Substitutions in a nanobody against a peptidase C39-like domain-containing protein

The target was a peptidase C39-like domain-containing protein: MFAKATILISALLSATLAYPLFKQCDSAWGNNQLGTSSVTICKAGCLMSSMSMIINDCHKTIDGKASNPGTLNAWLRGHGGYVSGDLFVWGSVAPFGLSFVGFSSNDADIKNHFNQGHAVILNVNKGGHYVLMTGHSSSGYNAEVVKAGIYKRPAGCSSVLATVQSEAFLE

The starting nanobody was: QVQLVESGGGLVQSGDSLRLSCTASGRISSFQNVGWYRQAPGKRRELVADIYVDGNTLYADSVKGRFTISRDNTKDTVYLQMNSLKPEDTAVYYCNAGTSAYPRQYWGKGTQVTVSS

Structure prediction before any mutation:
Amino acid sequence: MFAKATILISALLSATLAYPLFKQCDSAWGNNQLGTSSVTICKAGCLMSSMSMIINDCHKTIDGKASNPGTLNAWLRGHGGYVSGDLFVWGSVAPFGLSFVGFSSNDADIKNHFNQGHAVILNVNKGGHYVLMTGHSSSGYNAEVVKAGIYKRPAGCSSVLATVQSEAFLE
Amino acid sequence: QVQLVESGGGLVQSGDSLRLSCTASGRISSFQNVGWYRQAPGKRRELVADIYVDGNTLYADSVKGRFTISRDNTKDTVYLQMNSLKPEDTAVYYCNAGTSAYPRQYWGKGTQVTVSS
Repeated sequence: MFAKATILISALLSATLAYPLFKQCDSAWGNNQLGTSSVTICKAGCLMSSMSMIINDCHKTIDGKASNPGTLNAWLRGHGGYVSGDLFVWGSVAPFGLSFVGFSSNDADIKNHFNQGHAVILNVNKGGHYVLMTGHSSSGYNAEVVKAGIYKRPAGCSSVLATVQSEAFLE
Repeated sequence: QVQLVESGGGLVQSGDSLRLSCTASGRISSFQNVGWYRQAPGKRRELVADIYVDGNTLYADSVKGRFTISRDNTKDTVYLQMNSLKPEDTAVYYCNAGTSAYPRQYWGKGTQVTVSS
């Protein structure tokens, strides 16, 4: 039985997470009422929409349907996902296998969680916006980060950190 | 329009305690989070502590174990209990309230805390 030789190509990839992209204002859900408030998903649903992308990426269904801003919003309304109409409850998505780790305002701690493969939602632009963290550099982020909310993800999510793989060919 | 009014600042000695109060003109429970930032001369404004509508809290590393944030919805007030104060805690402390649904924030005018050595 001959030894197999395998050529390994070492690739040094930036740490990134590639989530499905859902537009807040998509006609399929954008005009739906956000929670029980007077505003729509299009107008004010960026945090909830970001959560729907994370849930979709981890292949978790919502009442048998794919996760998107429409299906998640409807589910949250019936499962304690909002307070005061449209204020998202960070722990409410635990049934989808997303364990809320907590918040951090320390840049190194945030990057460390991201590098572990946790889902990280950044609060940016003077605290006025929420965005998914998809990567970082040693010099920081593209926008000023105030704090982050962090989730440990379940097994089986599509978006994972790039890994460097090395194999050597044996003669 | 919501207004946030800070009180409780002052001049104290190293090792002393102070309690800051932030009272909202509207319902404090209508915000996703209410918290405290501080800014010392020549430095960036930094988050000190934050309390969320669901009870979750966040503390800057420099204040963990010394500061405690709490909320009283019946008085529409958020408190920052500051124990074991150090000269490095000298700053103007600002109350901030935010939402998860809008890119909207409200700021108080600030209260000075000065800790002498």

All structures and effects on binding described here were computed predictions, plausible estimates rather than measurements.

The first step changed asparagine 56 to arginine in CDR2 (numbering runs sequentially along each chain), and the predicted interaction was badly undermined. Asn56 had rested against the target's Phe100 and Phe103. A long, charged side chain may have suited that aromatic patch poorly, but the variant could not be placed reliably. The starting design remained the reference.

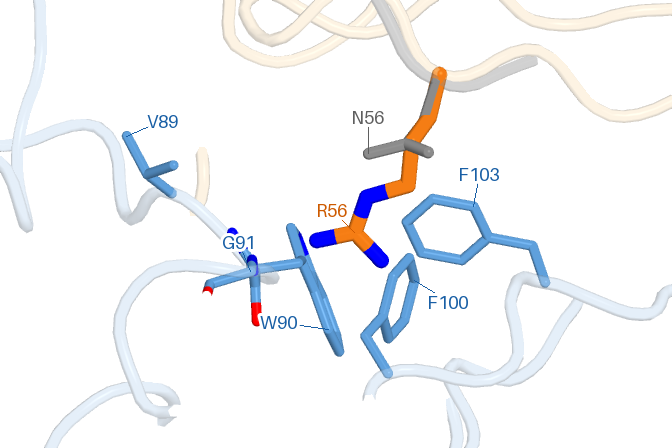
Asparagine 56 to arginine, overlaid on the earlier pose near target Phe100 and Phe103, with the old side chain gray, the new one orange and target residues blue. Dashes in these pictures mark polar contacts in a single prediction; the text counts only contacts that most of the models share.

With tyrosine 102 changed to glutamate in CDR3, the modelled complex strengthened, and this variant became the reference. Tyr102 had only grazed the target's Gly128, and Glu102 did little more, brushing Asn125 and Gly128. Such faint contacts did not explain the gain.

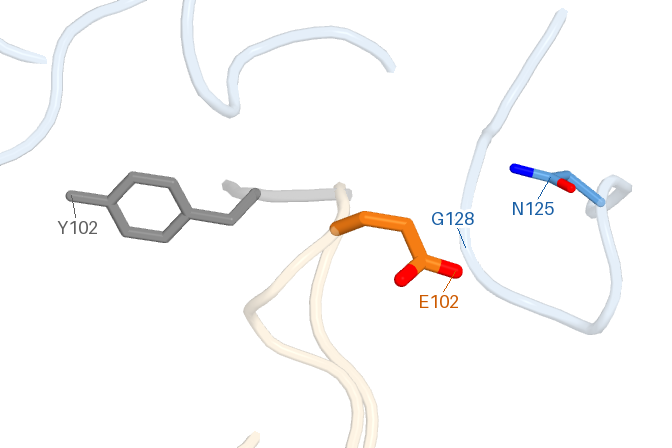
Tyrosine 102 to glutamate near target Asn125 and Gly128, with the old binder overlaid on the new pose.

After tyrosine 52 to proline, asparagine 56 to glycine and glutamate 102 to alanine, the interface was predicted to be far less stable. Pro52 still met the target's Phe103 but lost the hydrogen bond to its Lys147, and Gly56 hardly reached Phe103. Ala102 gained a main-chain hydrogen bond with target Gly128, apparently too little to offset the stripping of CDR2. The set was dropped.

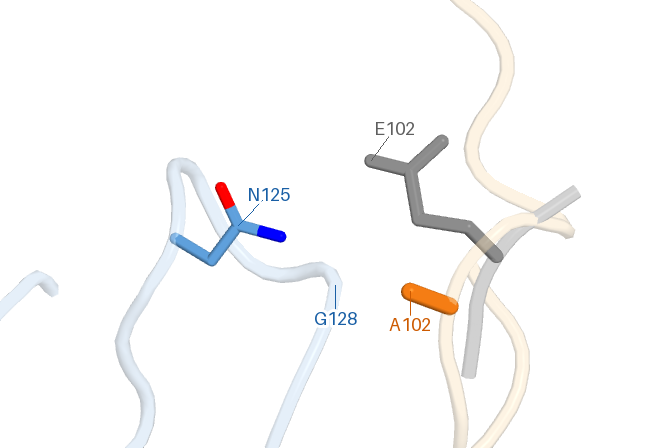
Glutamate 102 to alanine, beside target Asn125 and Gly128.

The next variant carried tyrosine 52 to phenylalanine alone, and the computed verdict was about neutral, leaving the reference unchanged. The ring lay against the target's Phe103 and Lys147 without the former hydrogen bond to the lysine. The hydroxyl therefore seemed dispensable.

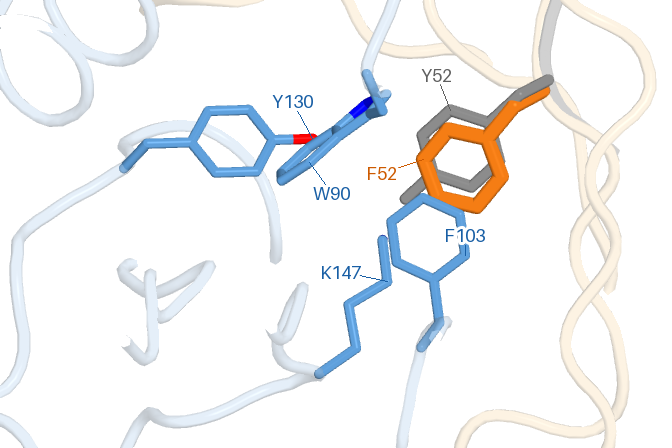
Tyrosine 52 to phenylalanine, with target Trp90, Phe103, Tyr130 and Lys147.

For tyrosine 52 to methionine with valine 53 to isoleucine, the predicted binding outlook was worse, and neither was kept. Met52 contacted the target's Phe103 and Lys147, while Ile53 retained valine's partners, target Val83 and Leu87. The hydrogen bond to Lys147 disappeared, as did one from binder Gln105 to the backbone of target Lys126. Since phenylalanine had managed without the first, the missing ring or the extra bulk at 53 seemed a likelier cause.

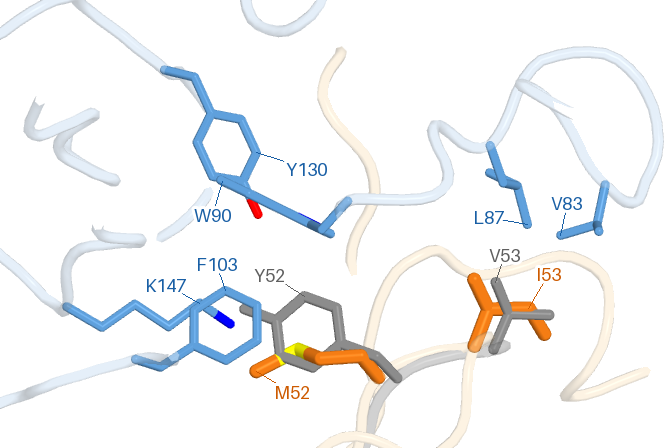
Tyrosine 52 to methionine and valine 53 to isoleucine, near target Val83, Leu87, Phe103 and Lys147.

Once leucine 58 to phenylalanine and serine 100 to aspartate were introduced, the modelled interaction was much weaker, and the reference stood. In CDR2, Leu58 had lain across the target's Phe103, Ser104, Ser105 and Lys147, whereas Phe58 missed the lysine. The nanobody shifted, losing contacts that included the hydrogen bond from its Asp61 to target Asn106. In CDR3, Asp100 touched the target as lightly as serine had, suggesting that the larger ring at 58 caused the displacement.

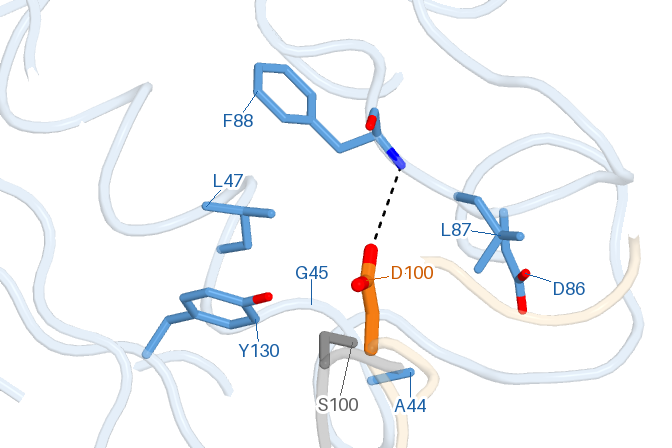
Serine 100 to aspartate, near target Ala44, Leu47, Phe88 and Tyr130.

When serine 100 to aspartate was paired with alanine 101 to histidine, the complex was predicted to strengthen, and both entered the reference. Asp100 skimmed a broader patch of the target, now including Lys43, Asp86 and Leu87. His101 leaned on target Val39, where alanine had met Ala44, and binder Asn56 regained contact with target Phe100. Aspartate was evidently acceptable here, although neither substitution could be credited alone.

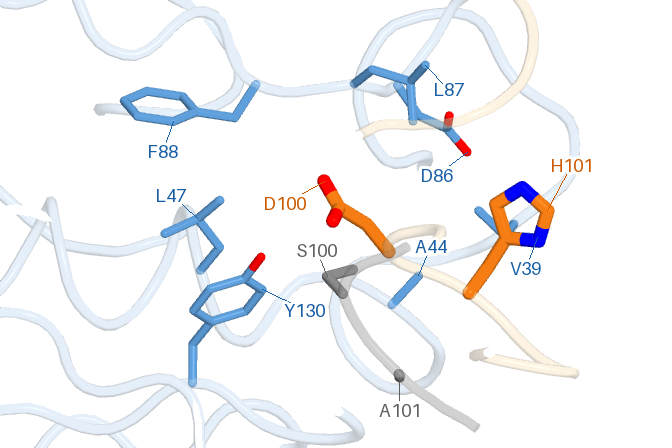
Serine 100 to aspartate and alanine 101 to histidine, with target Val39, Ala44, Leu87 and Phe88.

Following phenylalanine 31 to lysine and leucine 58 to tyrosine, the computed interface was far less stable, and the pair was discarded. Phe31 in CDR1 had only brushed the target's Leu87, while Leu58 had been well seated against its Phe103 to Ser105 stretch and Lys147. That again cast suspicion on a ring at 58, but no dependable pose emerged to confirm it.

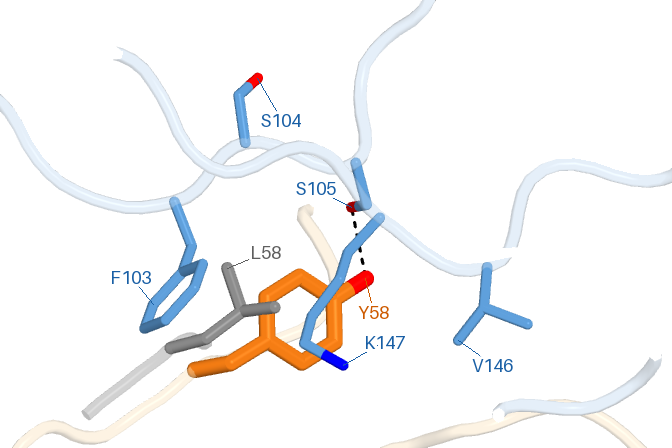
Leucine 58 to tyrosine, beside target Phe103, Ser104, Ser105 and Lys147.

Another step combined aspartate 54 to glycine with leucine 58 to glutamine, and was predicted to be strongly destabilizing. Glycine removed the side chain that had hydrogen-bonded to the backbone of target Trp90, and glutamine put a polar amide at leucine's packing site. Either might have done the damage, as the variant's placement was uncertain. Neither was retained.

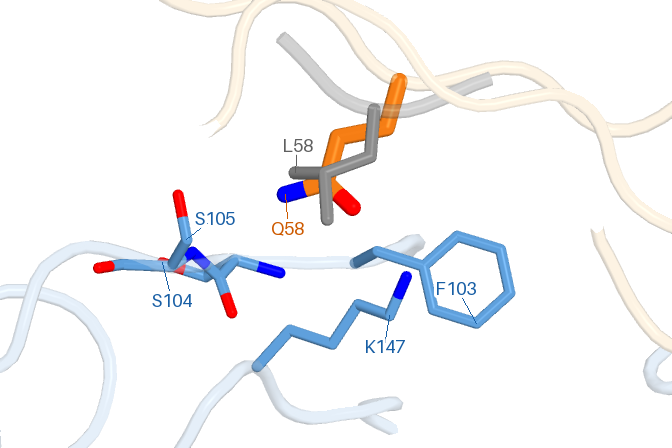
Leucine 58 to glutamine, with target Phe103, Ser104, Ser105 and Lys147.

With serine 29 to lysine, glutamine 32 to lysine and glutamine 105 to asparagine, the expected outlook for binding was far poorer, so the reference held. Lys29 kept the main-chain hydrogen bond to target Ser84, and Asn105 still bonded to the backbone of target Lys126. Lys32 gave up glutamine's contact with the target's Leu87 and its bond to the Phe88 backbone, lying instead against target Leu47 and Tyr130. A positive charge in those largely nonpolar surroundings may have been costly.

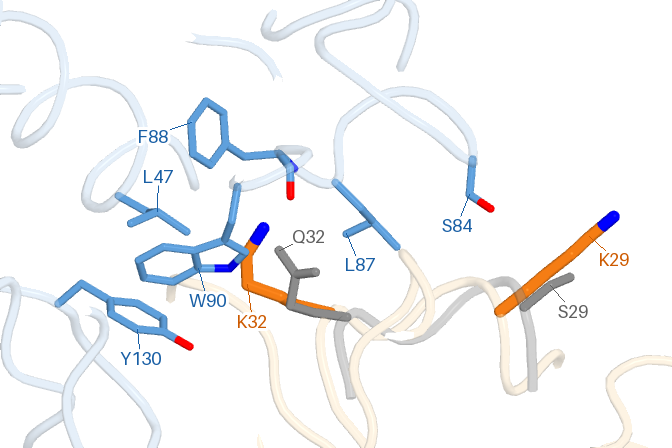
Glutamine 32 to lysine and serine 29 to lysine, near target Leu47, Ser84, Phe88 and Tyr130.

Once glutamine 32 to alanine, tyrosine 52 to phenylalanine and glutamate 102 to arginine were made, the predicted interaction was strengthened, and all three were carried forward. Ala32 lost the bond to target Phe88, and Phe52 stayed on target Phe103. Whereas Glu102 had lacked a steady partner, Arg102 lay against the target's His129 and hydrogen-bonded to it. The pose shifted, adding a salt bridge from framework Arg44 to target Glu144 and settling binder Asp100 and Pro103 against target Leu47 and Asn123, respectively. Arginine's reach offered one explanation, but the smaller residue at 32 might also have allowed the repositioning.

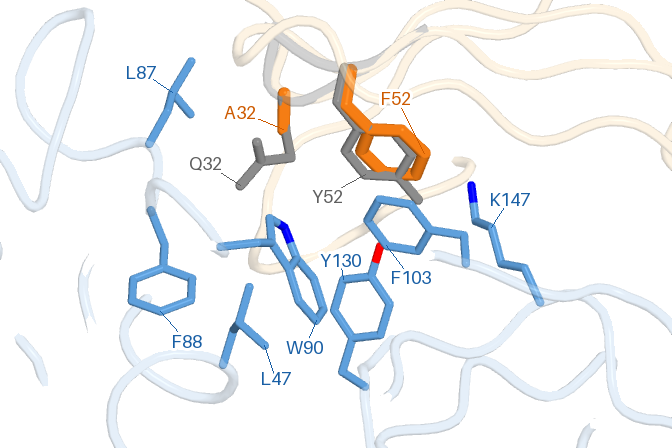
Tyrosine 52 to phenylalanine and glutamine 32 to alanine, with target Leu87, Phe88, Phe103 and Lys147.

On changing valine 53 to threonine, leucine 58 to tyrosine and tyrosine 59 to glutamine, the modelled complex weakened sharply, and the variant was set aside. No trustworthy pose was found. Threonine brought a hydroxyl to where valine had met the target's hydrophobic Val83 and Leu87, and a ring again replaced Leu58. Both seemed likelier causes than the loss of Tyr59, which had merely grazed target Ser105.

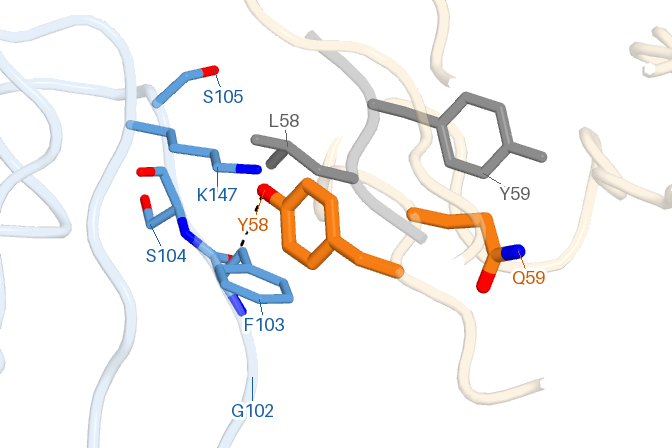
Leucine 58 to tyrosine and tyrosine 59 to glutamine, near target Phe103, Ser104, Ser105 and Lys147.

The interface after aspartate 54 to valine, leucine 58 to tyrosine and arginine 104 to phenylalanine was predicted to be much less stable, and the reference was kept. In CDR3, Arg104 had hydrogen-bonded to the target's Asn123 and the backbone of its Val124 and Asn125, while resting on Val146. A phenylalanine side chain could supply none of those bonds, nor could valine replace Asp54's bond to target Trp90. With Leu58 also changed and no reliable pose, the losses could not be apportioned.

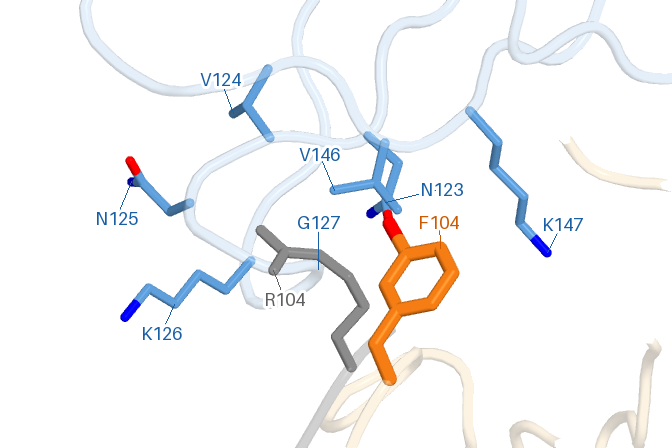
Arginine 104 to phenylalanine, beside target Asn123, Val124, Asn125 and Val146.

Valine 53 to phenylalanine was then tried alone, and the computed verdict was strongly destabilizing. The ring touched more of the target, adding Phe88 and Val89 to Val83 and Leu87, but the nanobody moved. Its Asp54 lost the bond to target Trp90, and its Asn56 came away from target Phe100 and Phe103. The extra bulk appeared to lever neighbouring CDR2 residues out of place, and valine was retained.

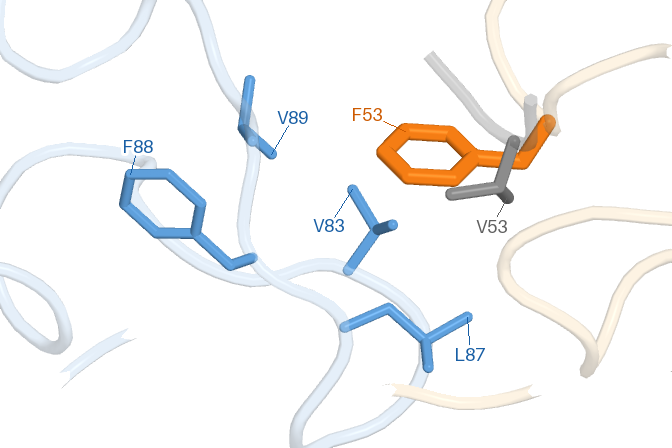
Valine 53 to phenylalanine, with target Val83, Leu87, Phe88 and Val89.

For aspartate 100 to tryptophan, the predicted binding outlook was far worse, and aspartate stayed. In the reference, Asp100 sat against the target's Leu47 and hydrogen-bonded to its Phe88 backbone. Trp100 contacted target Leu47, Leu87 and Tyr130 but lost that bond, while binder Pro103 lost its packing against target Asn123 and Tyr130 and its main-chain bond to Lys147. The indole probably both removed a polar anchor and disturbed CDR3.

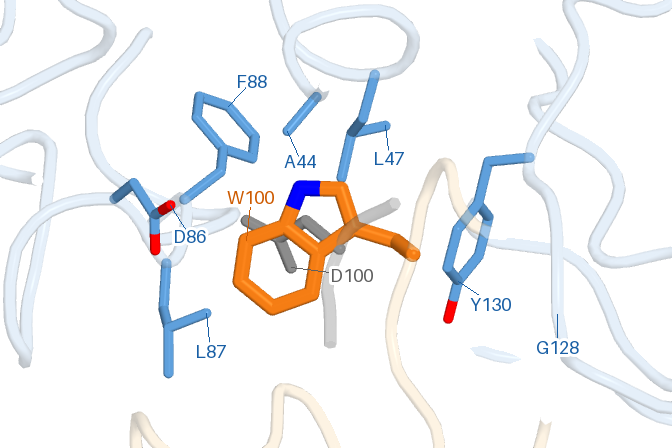
Aspartate 100 to tryptophan, near target Leu47, Leu87, Phe88 and Tyr130.

Once leucine 58 to valine, tyrosine 59 to threonine and arginine 102 to serine were made, the modelled interaction was severely undermined, and none was kept. Valine may have been too short to span the target's Phe103 and Lys147, and serine too short to reach its His129. Without a credible pose, both ideas remained conjecture.

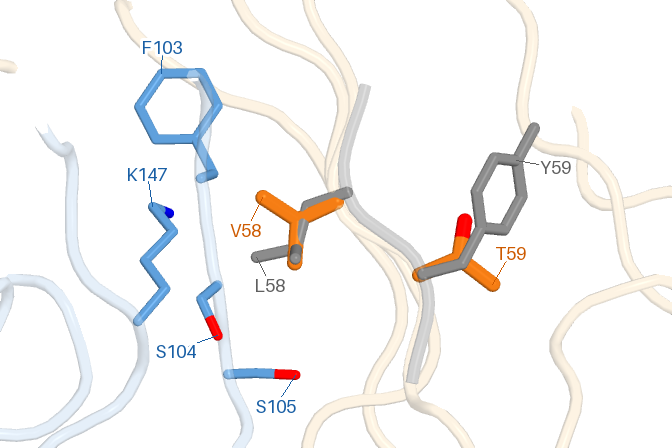
Leucine 58 to valine and tyrosine 59 to threonine, with target Phe103, Ser104, Ser105 and Lys147.

The best design overall differed from the start by glutamine 32 to alanine, tyrosine 52 to phenylalanine, serine 100 to aspartate, alanine 101 to histidine and tyrosine 102 to arginine. It was predicted to bind far better than the starting nanobody, with a confidently modelled interface.

Its sequence was: QVQLVESGGGLVQSGDSLRLSCTASGRISSFANVGWYRQAPGKRRELVADIFVDGNTLYADSVKGRFTISRDNTKDTVYLQMNSLKPEDTAVYYCNAGTDHRPRQYWGKGTQVTVSS

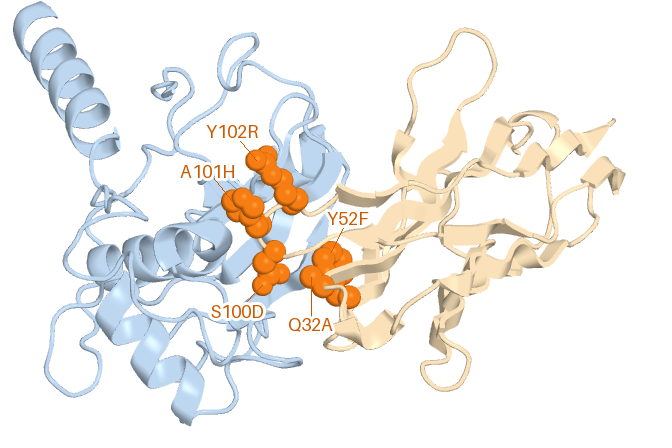
The whole final complex, with the target pale blue, the binder pale orange and the side chains that differ from the start as orange spheres.

The predictions favored a closely fitted CDR2 around the target's Phe103. That meant an aromatic ring at binder position 52, with or without a hydroxyl, a compact valine at 53 against target Val83 and Leu87, Asp54 bonded to the backbone of target Trp90, and Asn56 against the target's pair of phenylalanines. Leucine was preferred at 58: every variant replacing it fared far worse, though none changed it alone. Salt bridges from binder Asp50 and Arg44 to target Lys147 and Glu144 accompanied this packing.

In CDR3, the predictions favored polar side chains with specific partners on the target: Asp100 with the Phe88 backbone, His101 with the Lys43 backbone, Arg102 with His129, and Arg104 with the Asn123 to Asn125 segment. Binder Pro103 packed against target Asn123 and Tyr130, and alanine sufficed at 32 in CDR1. The clearest things to avoid were arginine at 56 and large aromatic residues at 53 or 100, where added packing came at the expense of hydrogen bonds to the target's backbone.